The target is a bacterial 6-carboxy-5,6,7,8-tetrahydropterin synthase.

Target sequence: MFEIEVELSFSSAHYLRGYKGKCESLHGHNWRVKATVSGKELNKEGLLLDFKELKERLRNVLEELDHKNLNEISYFKKVNPTSENIAKFIFDKLKREIIKGKLKKITVWESDNSSASYYEE

Starting nanobody, numbered sequentially along its chain: QVKLEESGGGSVQAGGSLRLSCAASGHTFSDYVMGWFRQVPGKEREGVARIFVGFNIPWYADSVRDRFTISQDNAKNTVYLQMNSLKLEDTAIYYCTLGDFSKGGTAEDYDVWGQGTQVTVSS

The two are predicted to dock like this:
Amino acid sequence: MFEIEVELSFSSAHYLRGYKGKCESLHGHNWRVKATVSGKELNKEGLLLDFKELKERLRNVLEELDHKNLNEISYFKKVNPTSENIAKFIFDKLKREIIKGKLKKITVWESDNSSASYYEE
Amino acid sequence: QVKLEESGGGSVQAGGSLRLSCAASGHTFSDYVMGWFRQVPGKEREGVARIFVGFNIPWYADSVRDRFTISQDNAKNTVYLQMNSLKLEDTAIYYCTLGDFSKGGTAEDYDVWGQGTQVTVSS
């Protein structure tokens, strides 16, 4: 089984409804995002999936979030834009774009030392 | 060294308008927030409005929503607070603030403050 990973980032503002403290008021994060794709077979050049292609597809998903107030995005009107829900949003969107291999995991860092992941086995 | 140059303010009758300006220099943040807190003597500072500069995302306290508008002029590194339909309760010292864009609505989170501008609303 092979895995490839790519990492991109986006910046946005959000707040958490019903949460007491600093996150209750609109504030920004630089989100770091890692996408992991797995598969058993390589193409003739020895690639599971081109890094450039995976980055491009991830970038297109992140453009929906980048420089936005996340709480105004329709999906996040129904759930708080937590790191967990952001990871799931990105996973579900990117999964539909993957044509070779399997999207395994999305990890998002809201800071250098705090992350959340969503994955499907 | 970061500097905030404030202007505007003064006295106006209730229902009138004023415009505050705040120009920033000397900061190195790539993404940052600017805005205003206000303070009535003897009370705690409260957030009025802020804008995520470059993102053009404004935030307003409920008490000023629909009456105040915050805007930015990135070429001049300046933000403006247009205050319309002023009420007696808007009388306060207004302080311009700047922080990186992770800063929220709590005054203690901001390290860069202007000198303050008096706004007085009379009947």

All structures and binding effects described here were predicted by computation, and none was measured in a laboratory.

## Design 1

The swaps F29Y/S102R/G104R ranked higher than the starting nanobody and gave the new working design. In the binder's CDR3 loop, G104 had only grazed the target, whereas R104 lay against target H27 and formed a hydrogen bond with it. R102 settled against target G28, which serine had merely brushed. Position 29, in CDR1, made no steady contact either way. The arginines' longer reach probably helped, although no swap was tested alone.

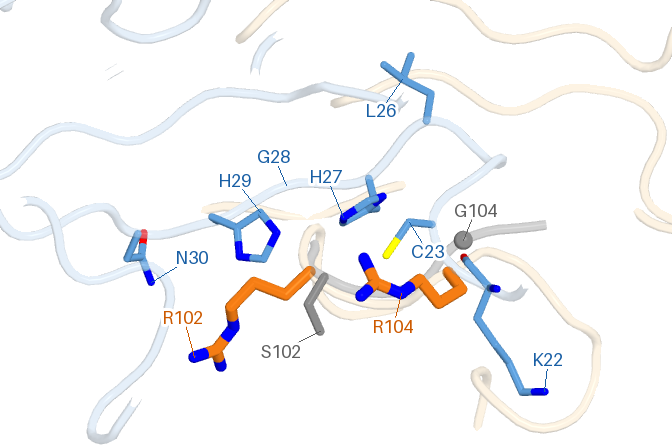
G104R and S102R beside target H27 and G28, with old side chains in gray, new ones in orange and target residues in blue. Dashes in these pictures mark polar contacts in a single prediction; the text goes by what most predictions agree on, which may be fewer bonds.

## Design 2

R50M/F55H ranked far lower than the working design, and the complex could not be modelled reliably. In CDR2, R50 had donated a hydrogen bond to the backbone of target L26, which methionine's side chain cannot do. Binder F55 had rested on target S11, S12 and H67, and histidine offered a smaller, more polar ring. Either change could have been responsible, and neither was kept.

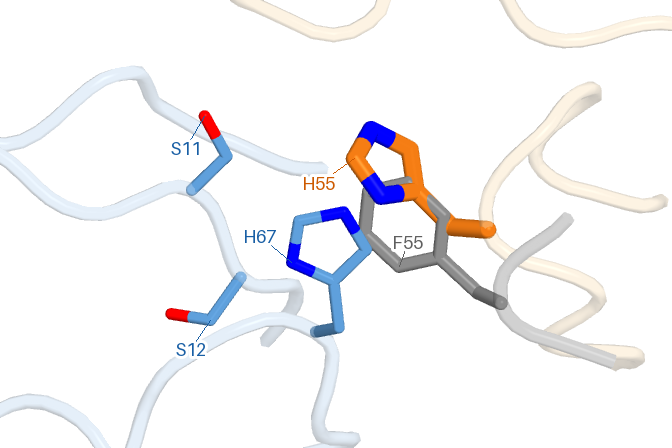
F55H with target S11, S12 and H67.

## Design 3

D31K/K103A was predicted to be advantageous and was carried forward. In CDR1, D31 had been hydrogen-bonded to target H67, while K31 leaned against target S11 instead. Binder position 103 stayed at the margin, near target H27. Elsewhere, binder F55 lost its contact with target S12, and R102 loosened from target G28. These contacts did not explain the gain, but they showed that a design could give up a hydrogen bond and still improve.

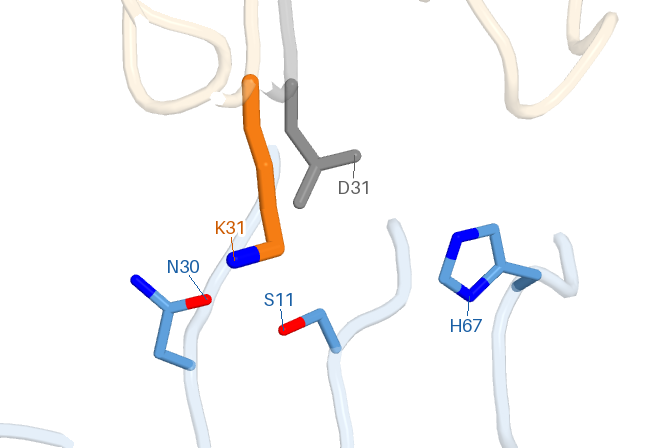
D31K with target S11, N30 and H67.

## Design 4

F55Y/R102D was inferior by the score, so design 3 remained the working design. Y55 met target S11 and H67 just as phenylalanine had, and D102, like arginine, only skimmed target H27 and G28. Binder I57 even gained a contact with target A13. The cost may have come from reversing a charge or from adding a hydroxyl that found no partner, but the contacts left the cause open.

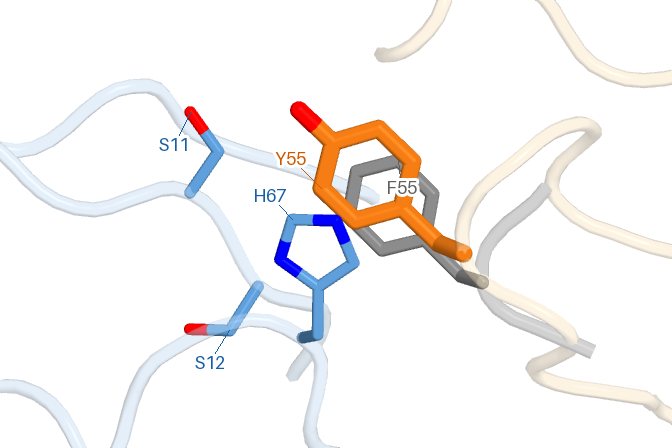
F55Y with target S11, S12 and H67.

## Design 5

G54A/F55N/G105P was predicted to be very damaging and was discarded. No dependable binding arrangement emerged. Asparagine removed the broad ring that F55 had laid against target S11 and H67. Binder G54 and G105 had made only glancing contact, with target H67 and S25 respectively. Glycine permits backbone angles that alanine and especially proline resist, however, so the loops may also have been strained.

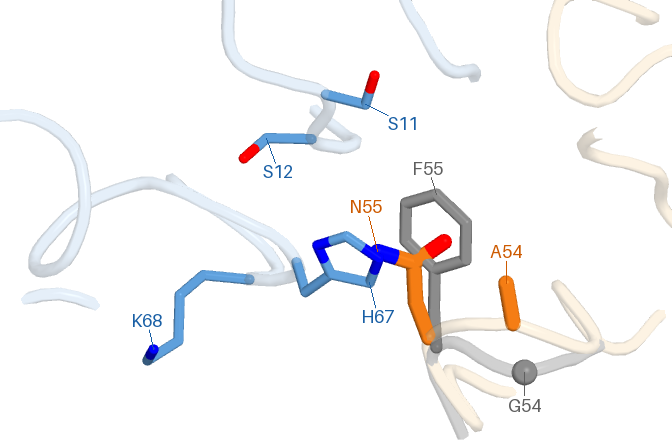
F55N and G54A with target S11, S12, H67 and K68.

## Design 6

F101G/R102I/R104H ranked far lower, with no trustworthy placement on the target, and was dropped. In the working design, F101 touched target S11, G28, H29 and N30, and its backbone formed a hydrogen bond with that of G28. Binder R104 made a salt bridge to target E24 besides bonding to H27. Glycine removed the ring, and histidine, shorter and mostly uncharged, was a poor substitute for arginine. These losses probably outweighed the swap at peripheral position 102.

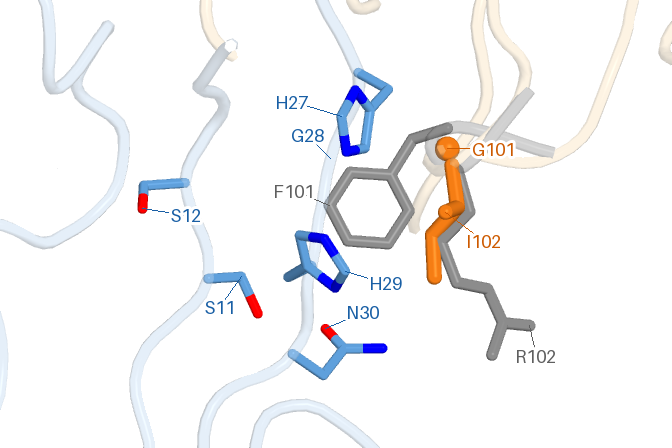
F101G and R102I, overlaid on the earlier design's pose, with target S11, S12 and H27 to N30.

## Design 7

F55D/P58D/G105K was greatly inferior by the score and was set aside. Its position on the target was uncertain. Aspartate put a small, charged group where F55 had covered target S11 and H67, and shielding a charge from water is costly. Binder P58 and G105 had scarcely reached target L26 and S25, so any effect of those swaps may have come through loop shape or charge.

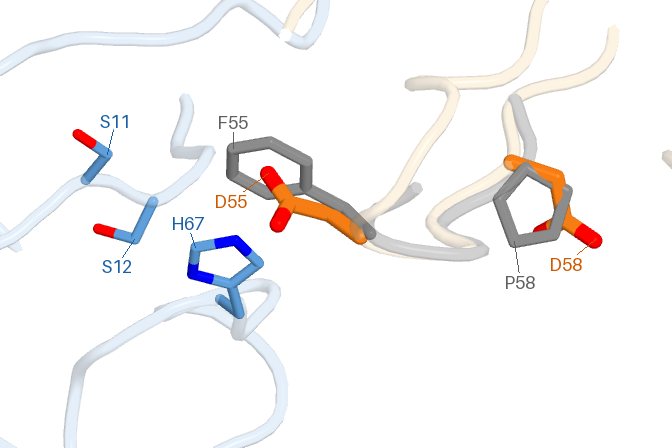
F55D and P58D, overlaid on the earlier design's pose, with target S11, S12 and H67.

## Design 8

F52D/F101L/R104Y was predicted to be severely damaging and was not adopted. The model gave no credible complex. In CDR2, F52 had nestled against target A13, L26 and H27, a partly nonpolar patch ill suited to aspartate. Leucine kept position 101 hydrophobic but lacked the flat ring, and Y104 could not reproduce the salt bridge to target E24. With all these contacts altered together, the blame could not be divided.

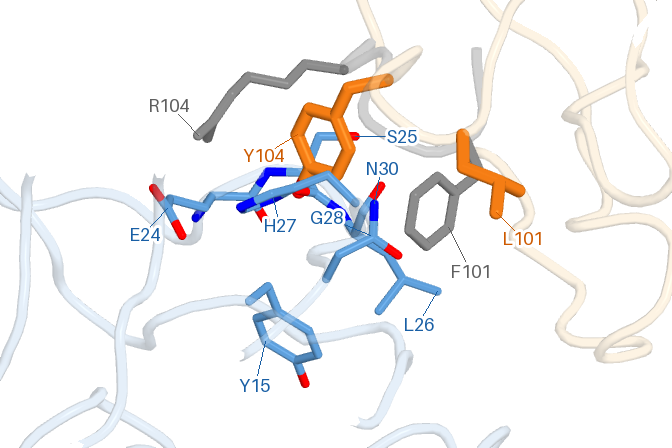
F101L and R104Y, overlaid on the earlier design's pose, with target residues including E24, H27, G28 and N30.

## Design 9

K31E/F52M/R102K ranked much lower and was rejected. Again the binder could not be placed with confidence. K31E reversed the charge beside target S11, and F52M exchanged a rigid ring for a flexible chain at target A13, L26 and H27. R102K preserved the charge at a marginal position, which made it the least likely cause.

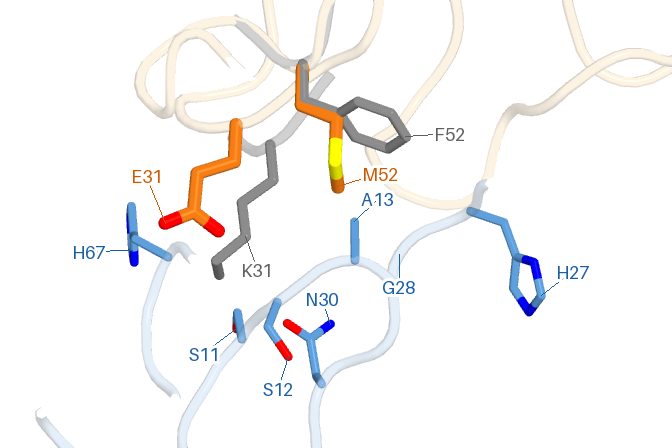
F52M and K31E, overlaid on the earlier design's pose, with target residues including S11, A13 and H27.

## Design 10

F55W/I57P was far inferior by the score, leaving design 3 in place. The larger W55 reached target S12 as well as S11 and H67. However, I57 had spanned target K68 and N69, while P57 touched only N69, and binder F101 lost target S11. Proline may have distorted CDR2, or tryptophan may have shifted the fit. Wider contact at position 55 was not enough to carry the pair.

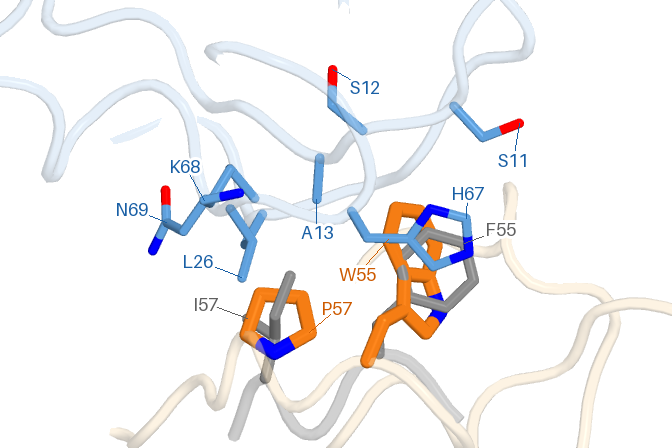
F55W and I57P with target residues including S11, S12, H67, K68 and N69.

## Design 11

R50L/F52W/I57P was predicted to be highly damaging and was abandoned, with no reliable complex to inspect. Leucine could not supply the hydrogen bonds that R50 had made to target S25 and the L26 backbone. Tryptophan may have crowded the space F52 occupied beside target A13, L26 and H27. Proline again displaced the isoleucine that had covered target K68 and N69.

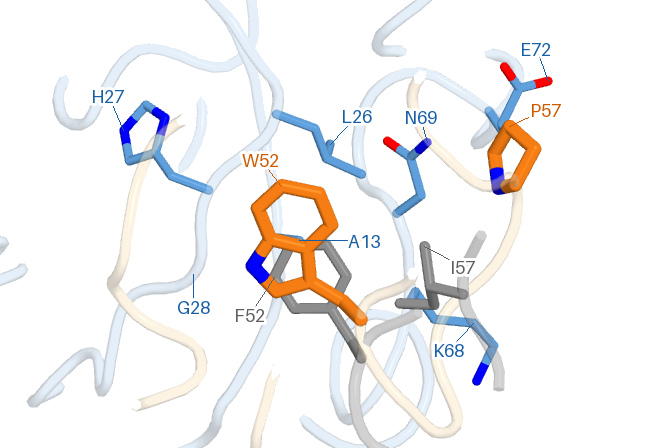
F52W and I57P with target residues including A13, L26, H27, K68 and N69.

## Design 12

G54N/N56D/T106G was superior by the score and became the working design. N54, like glycine, only brushed target H67, and binder positions 56 and 106 had no steady contact before or after. Binder F55 regained target S12, while F101 lost target S11. The benefit was probably indirect. Asparagine and aspartate are common in turns, and on either side of F55 they may have helped to position its ring.

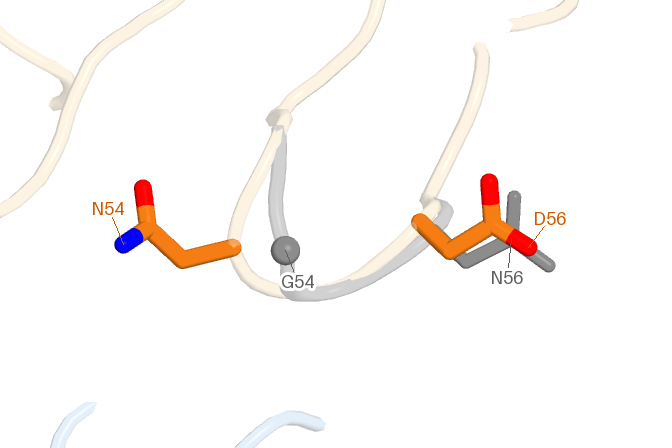
G54N and N56D, with no target residue close enough to be drawn.

## Design 13

F55I/I57N/W59L ranked far below the new working design and was not retained. I55 left target S11 and S12 for H67, K68 and N69. N57 formed a hydrogen bond with target N69 and touched L26 but lost K68, while L59 kept tryptophan's contact with L26. Binder K31, F101 and R102 gained contacts, yet R50 and the R104 backbone both lost hydrogen bonds to target S25. The smaller side chains seemed to have reseated the binder less favorably.

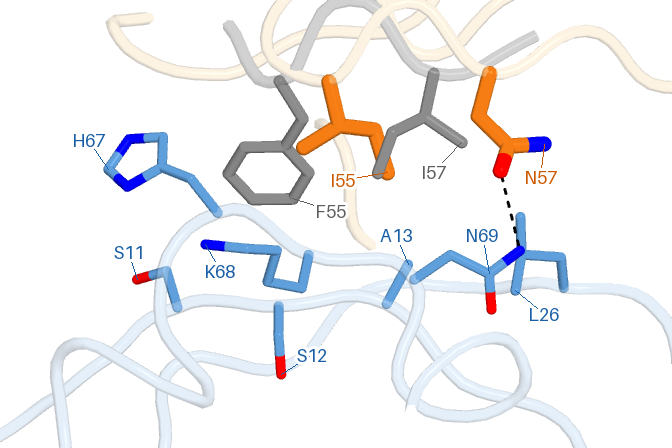
F55I and I57N with target residues including S11, S12, L26, H67, K68 and N69.

## Design 14

F52Y/F55S/P58Y was predicted to be strongly damaging and was discarded. Y52 formed a hydrogen bond with the target L26 backbone but gave up phenylalanine's close fit against A13, L26 and H27. S55 retained only target H67, and Y58 stayed peripheral. Binder I57 and F101 picked up contacts, but F101 lost target N30 and R104 lost its backbone bond to target S25. As in design 13, a new hydrogen bond apparently failed to repay lost aromatic contact.

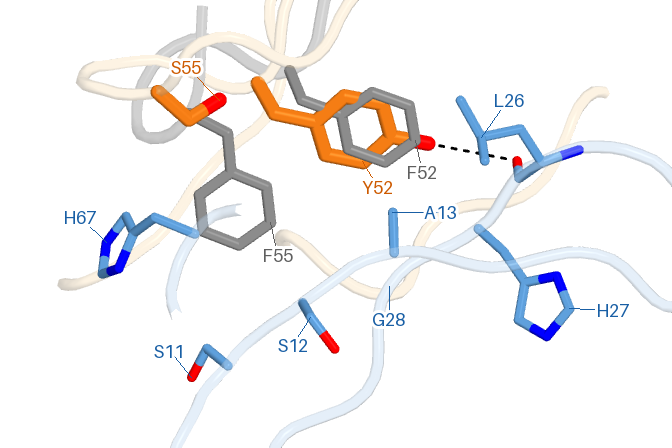
F52Y and F55S with target residues including S11, A13, L26, H27 and H67.

## Design 15

K31I/R102S/A103H was much inferior by the score, so design 12 stayed. I31 only grazed target S11 and N30, whereas lysine had rested on S11. Binder positions 102 and 103 remained at the fringe, near target H27. Such small contact changes did not account for so large a fall. The removal of positive charge at 31 and 102 was one possible cause.

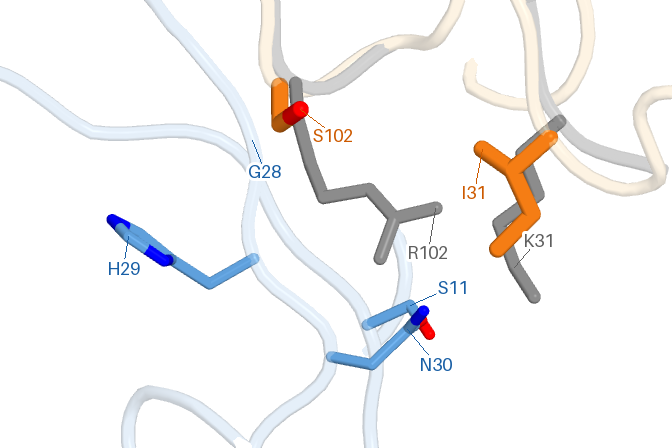
R102S and K31I with target S11, G28, H29 and N30.

## Design 16

F52M/W59Y/F101N ranked far lower, gave no convincing complex and was not kept. Methionine again replaced the ring at target A13, L26 and H27, and tyrosine offered target L26 less surface than W59 had. Asparagine could in principle keep the backbone bond to target G28, but could hardly match F101's coverage of G28, H29 and N30.

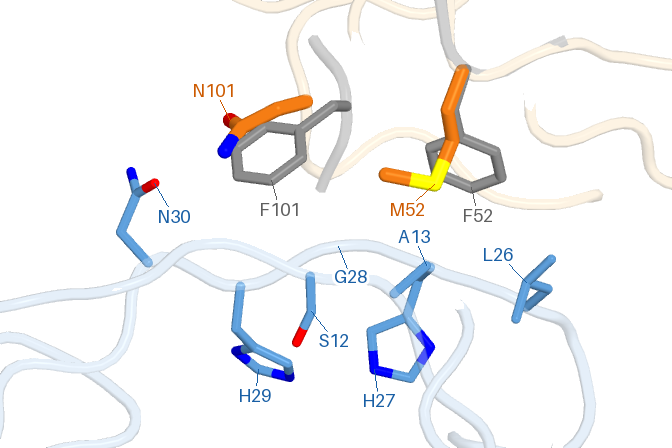
F101N and F52M, overlaid on the earlier design's pose, with target residues including A13 and L26 to N30.

## The final design

Design 12 was the best overall. It carried F29Y/D31K/S102R/K103A/G104R/G54N/N56D/T106G, ranked far higher than the starting nanobody and had a confidently predicted interface.

Final sequence: QVKLEESGGGSVQAGGSLRLSCAASGHTYSKYVMGWFRQVPGKEREGVARIFVNFDIPWYADSVRDRFTISQDNAKNTVYLQMNSLKLEDTAIYYCTLGDFRARGGAEDYDVWGQGTQVTVSS

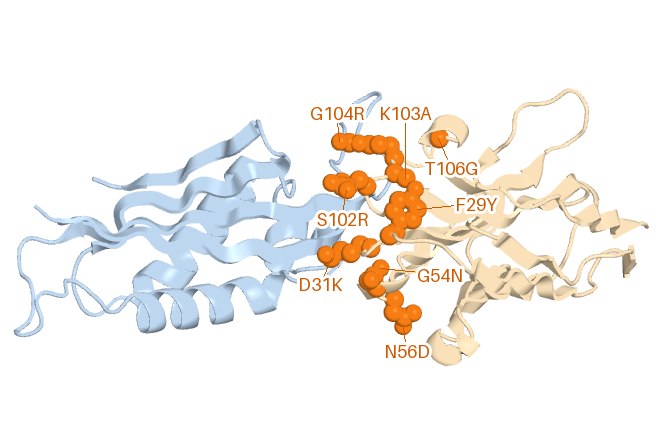
The whole final complex, with the target in pale blue, the binder in pale orange and side chains that differ from the start as orange spheres.

The predictions favored an aromatic core on the binder: F52 against target A13, L26 and H27, F55 against target S11, S12 and H67, and F101 along target G28 to N30, with a backbone hydrogen bond to G28. Beside these, W59 covered target L26 and the hydrophobic I57 covered target K68 and N69. Long, positive side chains completed the interface, with R50 bonding to target S25 and the L26 backbone, R104 to target H27 and, through its backbone, S25, and K31 resting on target S11.

Every design that replaced one of these residues in its final form ranked lower, although swaps always came in groups and individual requirements remained inferences. The predictions argued against exchanging the phenylalanines, even for other rings, against proline at 57, and against losing the positive side chains at 31, 50, 102 and 104. They favored leaving the core intact and varying the loop positions around it.